Nanobody replacements against a Cro/Cl family transcriptional regulator

The target was a Cro/Cl family transcriptional regulator from an Actinomycetota bacterium, or possibly one domain of it.

Target sequence: MNLAACVNGARRDESVARLRRALAIRAMAANGMSQQAIARELGVSQPAVSQALAASARVSGLDLELVLEAVSPVLKVVAEQRGFSDLAVFGSVARGEAGPESDVDLIVRPPSDAQIADMVSLAQIFSEIVGRHVDVISYGALKEGVDDDIRSEMVRL

Starting nanobody, numbered sequentially along the chain: QVQLVESGGGLVQAGGSLRLSCAASGSDFDVQPMGWYRQAPGKQREVVATSNDDGVTRYADSVKGRFTISRDNDKNTVDLQMNNLKPEDTADYYCRAAIRRPGRLPRIYWGQGTQVTVSS

Folding the sequences together gives this model.
Amino acid sequence: MNLAACVNGARRDESVARLRRALAIRAMAANGMSQQAIARELGVSQPAVSQALAASARVSGLDLELVLEAVSPVLKVVAEQRGFSDLAVFGSVARGEAGPESDVDLIVRPPSDAQIADMVSLAQIFSEIVGRHVDVISYGALKEGVDDDIRSEMVRL
Amino acid sequence: QVQLVESGGGLVQAGGSLRLSCAASGSDFDVQPMGWYRQAPGKQREVVATSNDDGVTRYADSVKGRFTISRDNDKNTVDLQMNNLKPEDTADYYCRAAIRRPGRLPRIYWGQGTQVTVSS
């Protein structure tokens, strides 16, 4: 690695961090917090919250790999707050073949008492946060021998 | 710093064999899917074979029965044994892995590629 690569790496890290902050704020709003409540929780001004939400509206036009790197910790927190664990990605994203308009395919481990509605609700809030369609399946839906393509490519987040 | 180091490419006559090897160099990381991709001139990069850390594998239809992927989780290596090579297998072959460092998110890494040329 040379010094130019160090600079370029740092520039990417800054982009990821900025986007993650905006997506985390978007997740707070998707969970029902008002912009005033978000501002109070974060110790920032309400205009700063509004600006972050406006910036996050363009997520669907960004490089999906960048979005995933930024959004993954946010999605993990949202999942954990609802009792889900072991979040993973599969499909075109996991294969590095995703384009700007690709769907995001995720796998989760639901809590033992989860209902179908809990899975639907999780997929809906994930889609709202990511700004594009998110499909969510459970590990229990994967069958050995049948879903080997998913199992061979999935990436735990 | 994590690097994927490839080896084993070269020139071989049709019907011959080559073995590609890829190692994830560095320390204190968790390697998840590892696999081989290839790109021929003027074509899109395509998956050849993948292996996750639980041993589940998948092959492209065009290489089934001729190529074998094998993985060593202790050494973080993945090898691709390529038998009965055909001119259409000529491509740059790339190792790819999803690697997680402690306290970090998994990231996708690519090797620099190794050229395989199969002469008729």

Every structure and every statement about binding here came from computation, not experiment.

Round 1 tried R96L in the binder's CDR3, and predicted affinity decreased relative to the starting design, which remained the baseline. R96 had made a hydrogen bond to the backbone of target A94. Leucine is shorter and has no side-chain donor, so losing that bond was a likely cause, although the variant could not be placed reliably on the target.

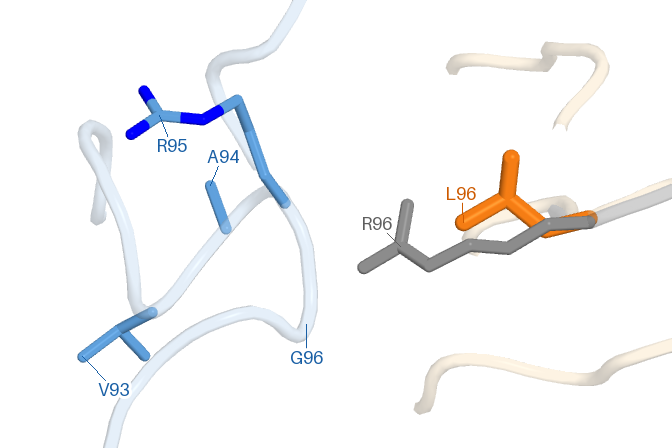
R96L overlaid on the earlier pose near target A94 and R95, with the old side chain gray, the new one orange and target residues blue. Here and below, any dashes link polar atoms that lie close in one sampled model; a bond that most other predictions lack is treated as absent in the text.

In round 2, the CDR3 replacement P106G made the nanobody less likely to bind, by the model. The proline had rested against target V155 and L157, and the variant had no dependable pose. Glycine offers almost no surface to such a hydrophobic patch and may also have loosened the loop. The baseline kept P106.

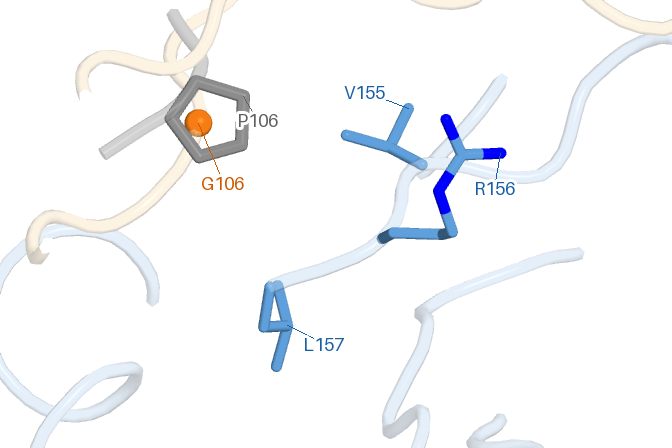
P106G beside target V155, R156 and L157.

Round 3 combined N52I in CDR2 with A98V in CDR3, and predicted affinity was lower. Binder N52 had hydrogen bonded to the backbone of target R151 and M154 while lying against S152, and binder A98 had touched target V155. Isoleucine cannot make those side-chain bonds, and valine may have crowded a site suited to alanine. The variant's position was uncertain and the effects could not be separated. Neither replacement was kept.

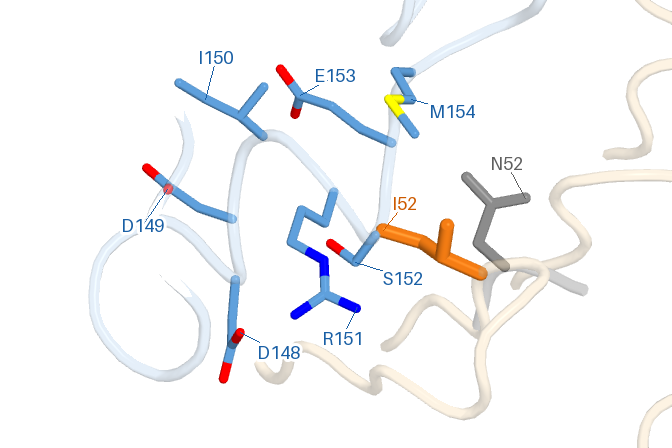
N52I overlaid on the earlier pose, near target R151, S152 and M154.

Round 4 tested R107H in CDR3, which left predicted affinity about the same. R107 had formed a salt bridge with target E69 but also sat near the positive charge of target R12. Histidine only grazed E69, so an attraction and a repulsion may have been removed together and roughly cancelled. The baseline did not change.

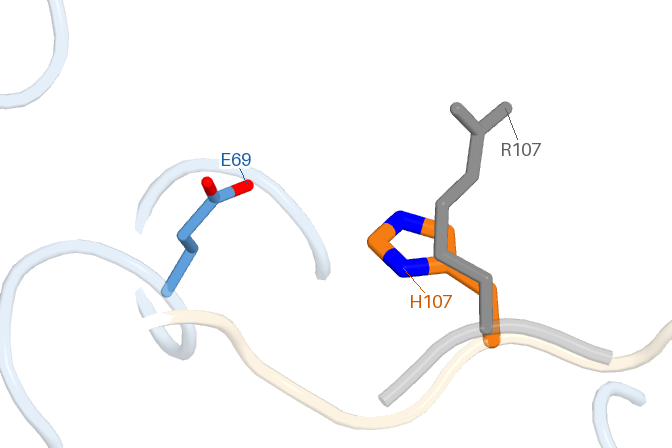
R107H near target E69, with the old binder overlaid on the new pose.

With L105V in CDR3, in round 5, predicted affinity increased. Leucine had contacted target S72 and P73, and valine kept both while adding target E69. The shorter, branched side chain seemed to sit better against this helical surface, even though binder R100 now approached the like charge of target K76. This variant became the baseline.

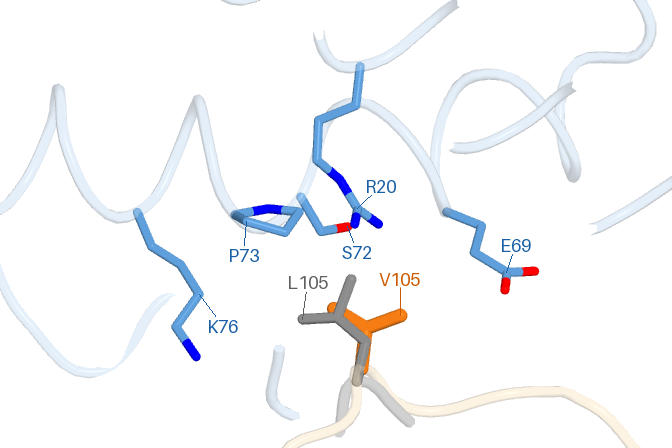
L105V among target E69, S72, P73 and K76.

Round 6 paired N52L and T57S, both in CDR2, and predicted affinity decreased sharply. In the baseline, N52 bonded to the backbone of target R151 and lay against S152, whereas binder T57 only brushed that serine. No reliable pose emerged for the variant. Loss of the asparagine's polar contact was a plausible cause, but T57S could also have contributed, and both were dropped.

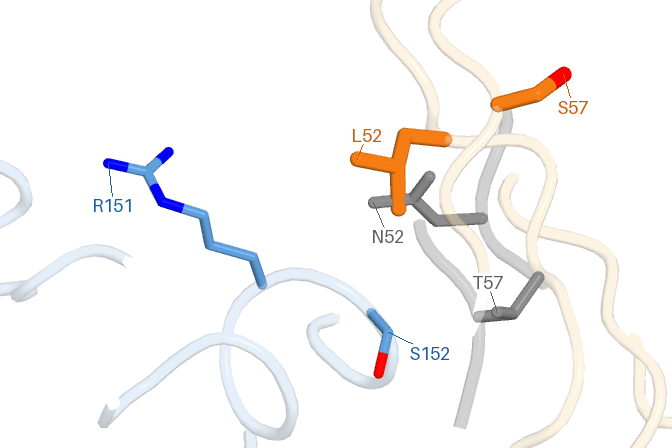
N52L and T57S near target R151 and S152.

Round 7 introduced Q32E in CDR1 and R96F in CDR3, giving much lower predicted affinity. Binder Q32 had lain along target R156 and bonded to its backbone, while binder R96 had bonded to the backbone of target A94 and touched R95. Glutamate might seem a good partner for an arginine, but neither it nor phenylalanine can normally donate a side-chain hydrogen bond to a backbone carbonyl. That may have mattered at either site, though the new contacts could not be modelled with confidence. The pair was discarded.

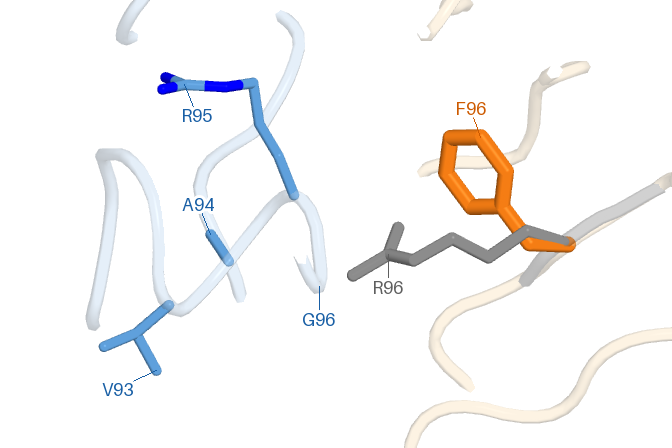
R96F overlaid on the earlier pose, beside target V93 through G96.

In round 8, P33M in CDR1 and N52E in CDR2 made the design far less likely to bind, by the model. P33 had sat against target E153 and V155, and N52 had held the backbone of target R151. Glutamate would bring a negative charge toward a target stretch already carrying D148, D149 and E153, and methionine would need more room than proline. Without a trustworthy pose, both explanations remained guesses. The baseline stood.

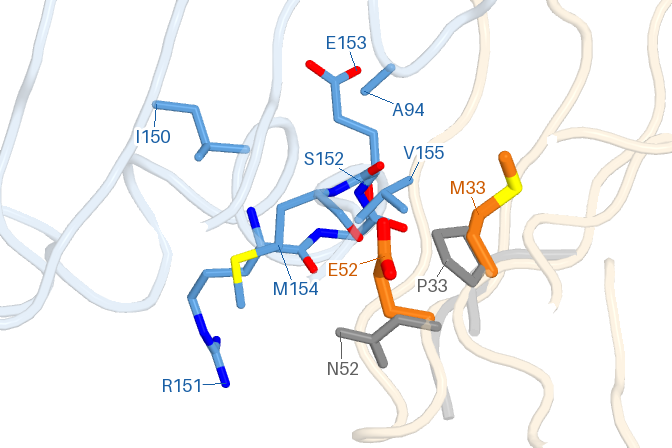
P33M and N52E overlaid on the earlier pose, near target R151 through V155.

Round 9 made the CDR2 replacement V56G, and predicted affinity was far lower. Valine had covered parts of target D148, R151 and S152, and the glycine variant found no well-defined position. Removing the side chain probably cost that contact surface and may have made the CDR2 turn too flexible. V56 was retained.

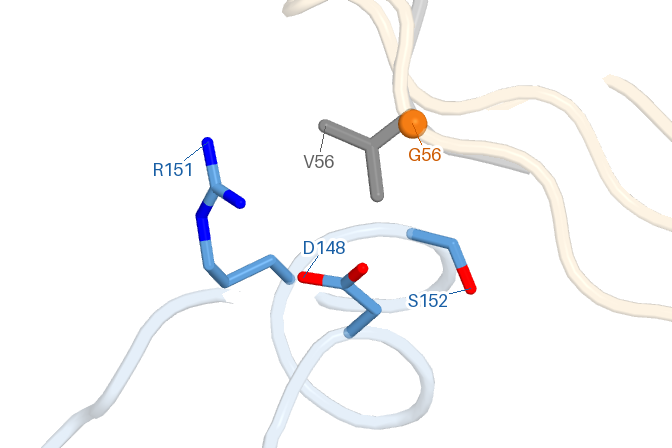
V56G overlaid on the earlier pose, beside target D148, R151 and S152.

S51D in CDR2, tried in round 10, brought a large decrease in predicted affinity and was not kept. S51 had only a glancing contact with target S152, and the variant could not be placed with confidence, so the contacts did not explain the size of the loss. A charged side chain here may have disturbed the nanobody's own packing beneath the loop.

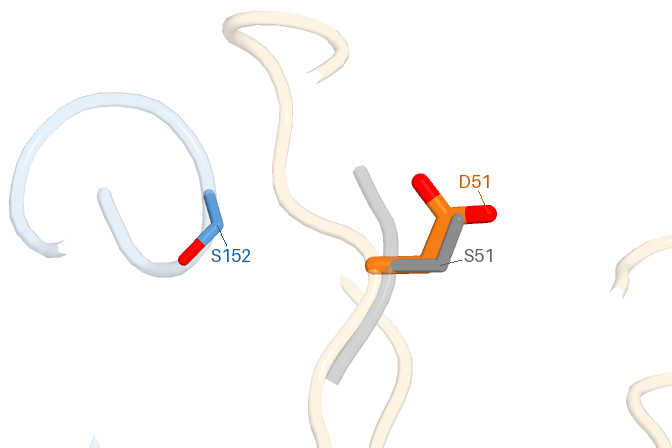
S51D overlaid on the earlier pose, near target S152.

Round 11 tried P33N in CDR1, and predicted affinity was essentially unchanged. The proline's packing against target E153 and V155 gave way to a hydrogen bond with the E153 backbone, while binder Q32 picked up contact with target V155. This looked like an even trade, and the baseline kept its proline.

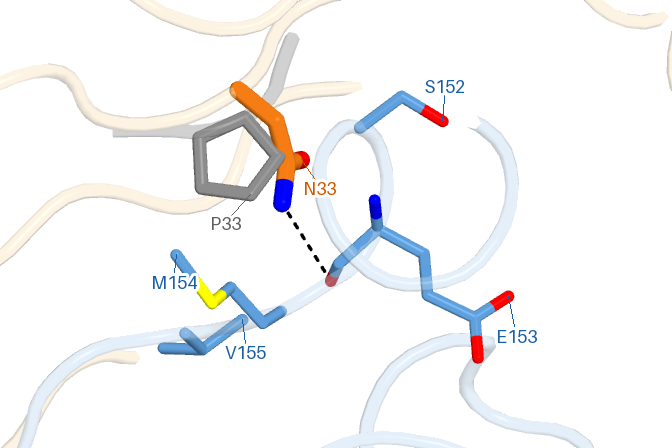
P33N beside target S152 through V155.

Round 12 tested P106F in CDR3, and predicted affinity was much higher. Proline had touched target V155 and L157, whereas phenylalanine kept L157 and reached L68 and S72 on a target helix. The large ring probably filled a mostly hydrophobic space between that helix and the end of the target chain, which would also fit the result with glycine.

Contacts shifted elsewhere too. Binder Q32 met target V155, binder Y37 met target G96, and binder N52 moved its backbone bond from target R151 to S152. Binder T50 lost its bond to target S152, and binder V56 lost touch with target D148. P106F joined L105V in the baseline.

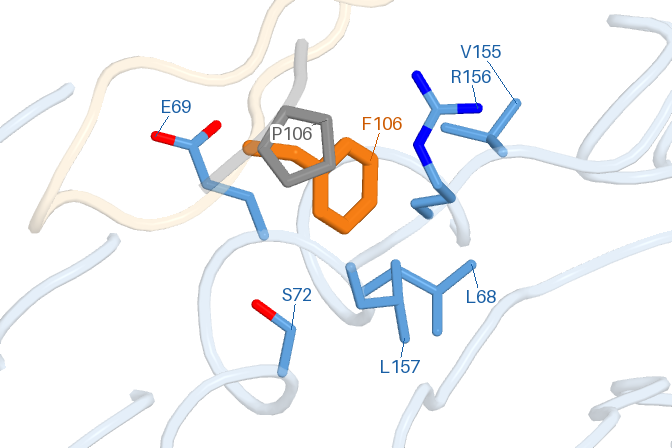
P106F among target L68, S72, V155 and L157.

In round 13, R96E in CDR3 decreased predicted affinity steeply. In this baseline, R96 formed a salt bridge with target E65, bonded to the backbone of target V93 and A94, and leaned on G96. Glutamate made only faint contact with target A94 and R95, and binder Y37 lost its hold on target R95 and G96. Binder P33, T50 and N52 regained earlier contacts, evidently without making up the difference. Together with R96L, this suggested that the site needed arginine's reach, hydrogen bond donors and positive charge. R96 stayed.

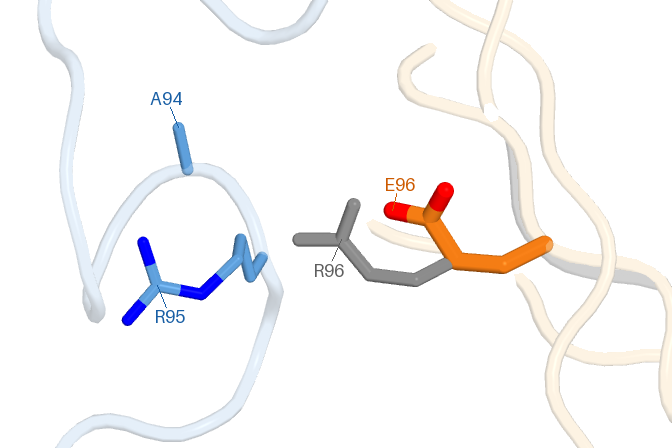
R96E near target A94 and R95, with the old binder overlaid on the new pose.

Round 14 tried V56S in CDR2, and the design was about as likely to bind as the baseline, by the model. Valine had by then contacted only target S152, while serine touched both R151 and S152 and hydrogen bonded to their backbone. Elsewhere, packing shifted around binder P33 and Y37, and binder N52 and R96 lost their bonds to target S152 and V93, respectively. Gains and losses apparently balanced, so V56 was kept. Unlike glycine on an earlier baseline, serine still gave the target a side chain to meet.

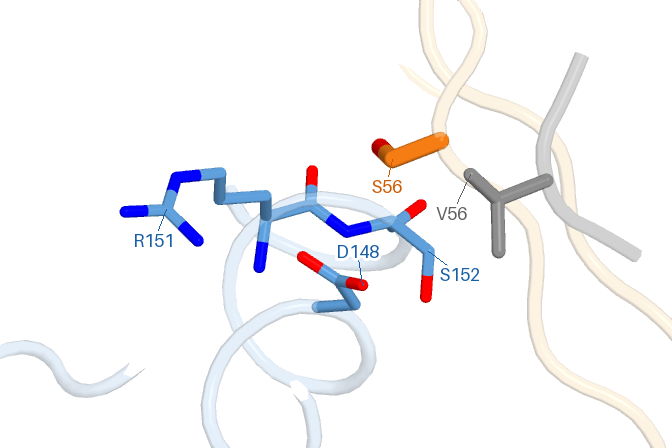
V56S beside target D148, R151 and S152.

Round 15 combined P33L in CDR1 with R104G in CDR3, and predicted affinity increased. P33 had rested on target V155, whereas leucine lightly touched target A94, R95, S152, E153 and V155. R104 had made no lasting contact, and glycine just reached target K76. Binder Y37 gained packing against target R95, while binder V105 and F106 lost target P73 and S72, respectively. These changes did not clearly explain the gain. Leucine may have loosely filled a gap, or removing a positive charge near target K76 may have helped, but neither replacement was tested alone. Both entered the baseline.

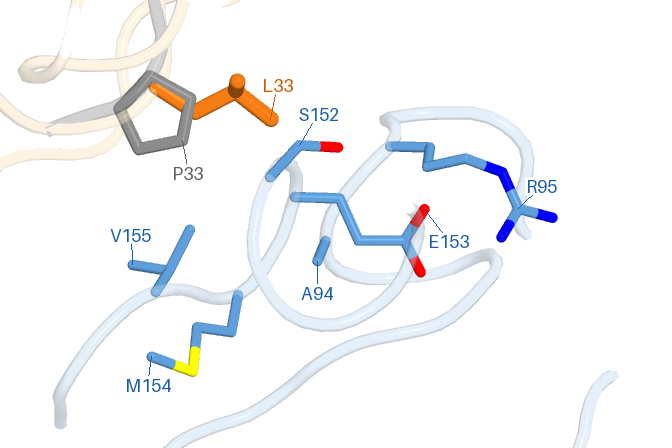
P33L among target A94, R95, S152, E153 and V155.

With Q32Y in CDR1, in round 16, predicted affinity was much lower. Glutamine had lain against target V155 and R156 and hydrogen bonded to both the backbone and the side chain of R156. Tyrosine kept only the V155 contact, and binder D30 and D53 both lost their salt bridges to target R156. The bulky ring seemed to break up the polar network around that arginine, and the baseline kept Q32.

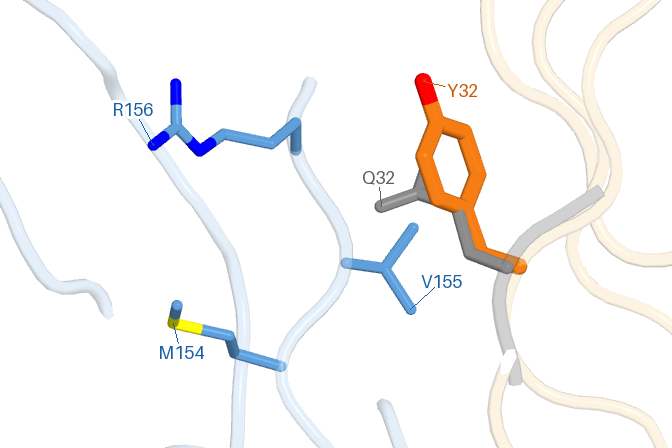
Q32Y beside target M154, V155 and R156.

Round 17 tested N52L alone in CDR2, and predicted affinity decreased. Leucine still sat against target S152 but could not make the asparagine's bond to its backbone. New contacts of binder L33 with target V155 and binder R58 with target S152 apparently did not compensate. This supported a role for the polar amide at position 52, though the different baseline left the share of T57S in round 6 unresolved. N52 was retained.

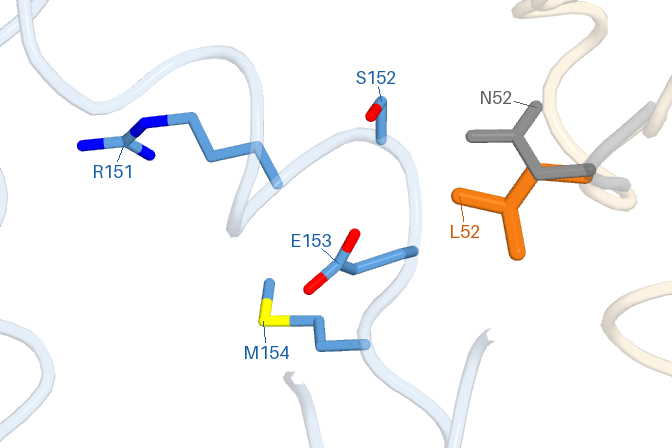
N52L beside target R151 through M154.

The best design overall was the baseline from round 15, carrying P33L, R104G, L105V and P106F. Its predicted affinity was far higher than that of the starting nanobody, and its interface was modelled with confidence.

Final sequence: QVQLVESGGGLVQAGGSLRLSCAASGSDFDVQLMGWYRQAPGKQREVVATSNDDGVTRYADSVKGRFTISRDNDKNTVDLQMNNLKPEDTADYYCRAAIRRPGGVFRIYWGQGTQVTVSS

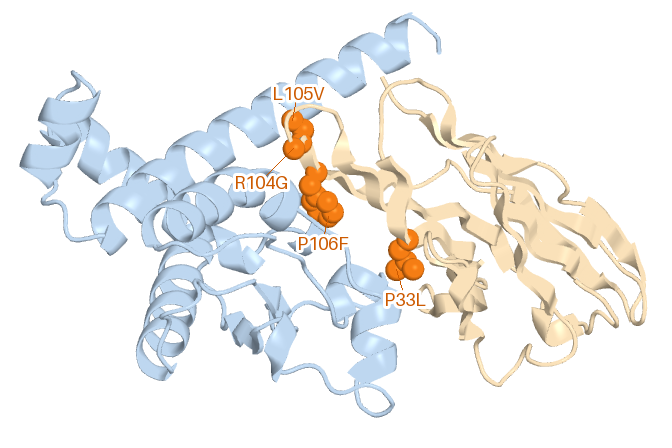
The final complex, with the target pale blue, the binder pale orange and the side chains that differ from the start as orange spheres.

For this target, the predictions favored hydrophobic packing from CDR3 combined with polar contacts to exposed target backbone. The large gain came from an aromatic side chain at binder position 106, which in the final design lay against target L68, V155 and L157. A compact valine was preferred to leucine at 105, and L33 with G104 was favored as a pair.

On the polar side, the predictions favored arginine at binder position 96 for target E65 and the backbone of V93 and A94, and asparagine at 52 for the backbone around target S152. They also favored glutamine at 32, which held target R156 alongside binder D30 and D53. Framework residues Y37 and W110 bonded to target R95 and E65, respectively, but were never varied. Serine at 56, histidine at 107 and asparagine at 33 were tolerated on the baselines where they were tried. The changes to avoid, by the model, were leucine or glutamate at 96, leucine at 52, a bulky ring at 32, aspartate at 51, and glycine at 56 or 106, where a side chain appeared to be needed against the target.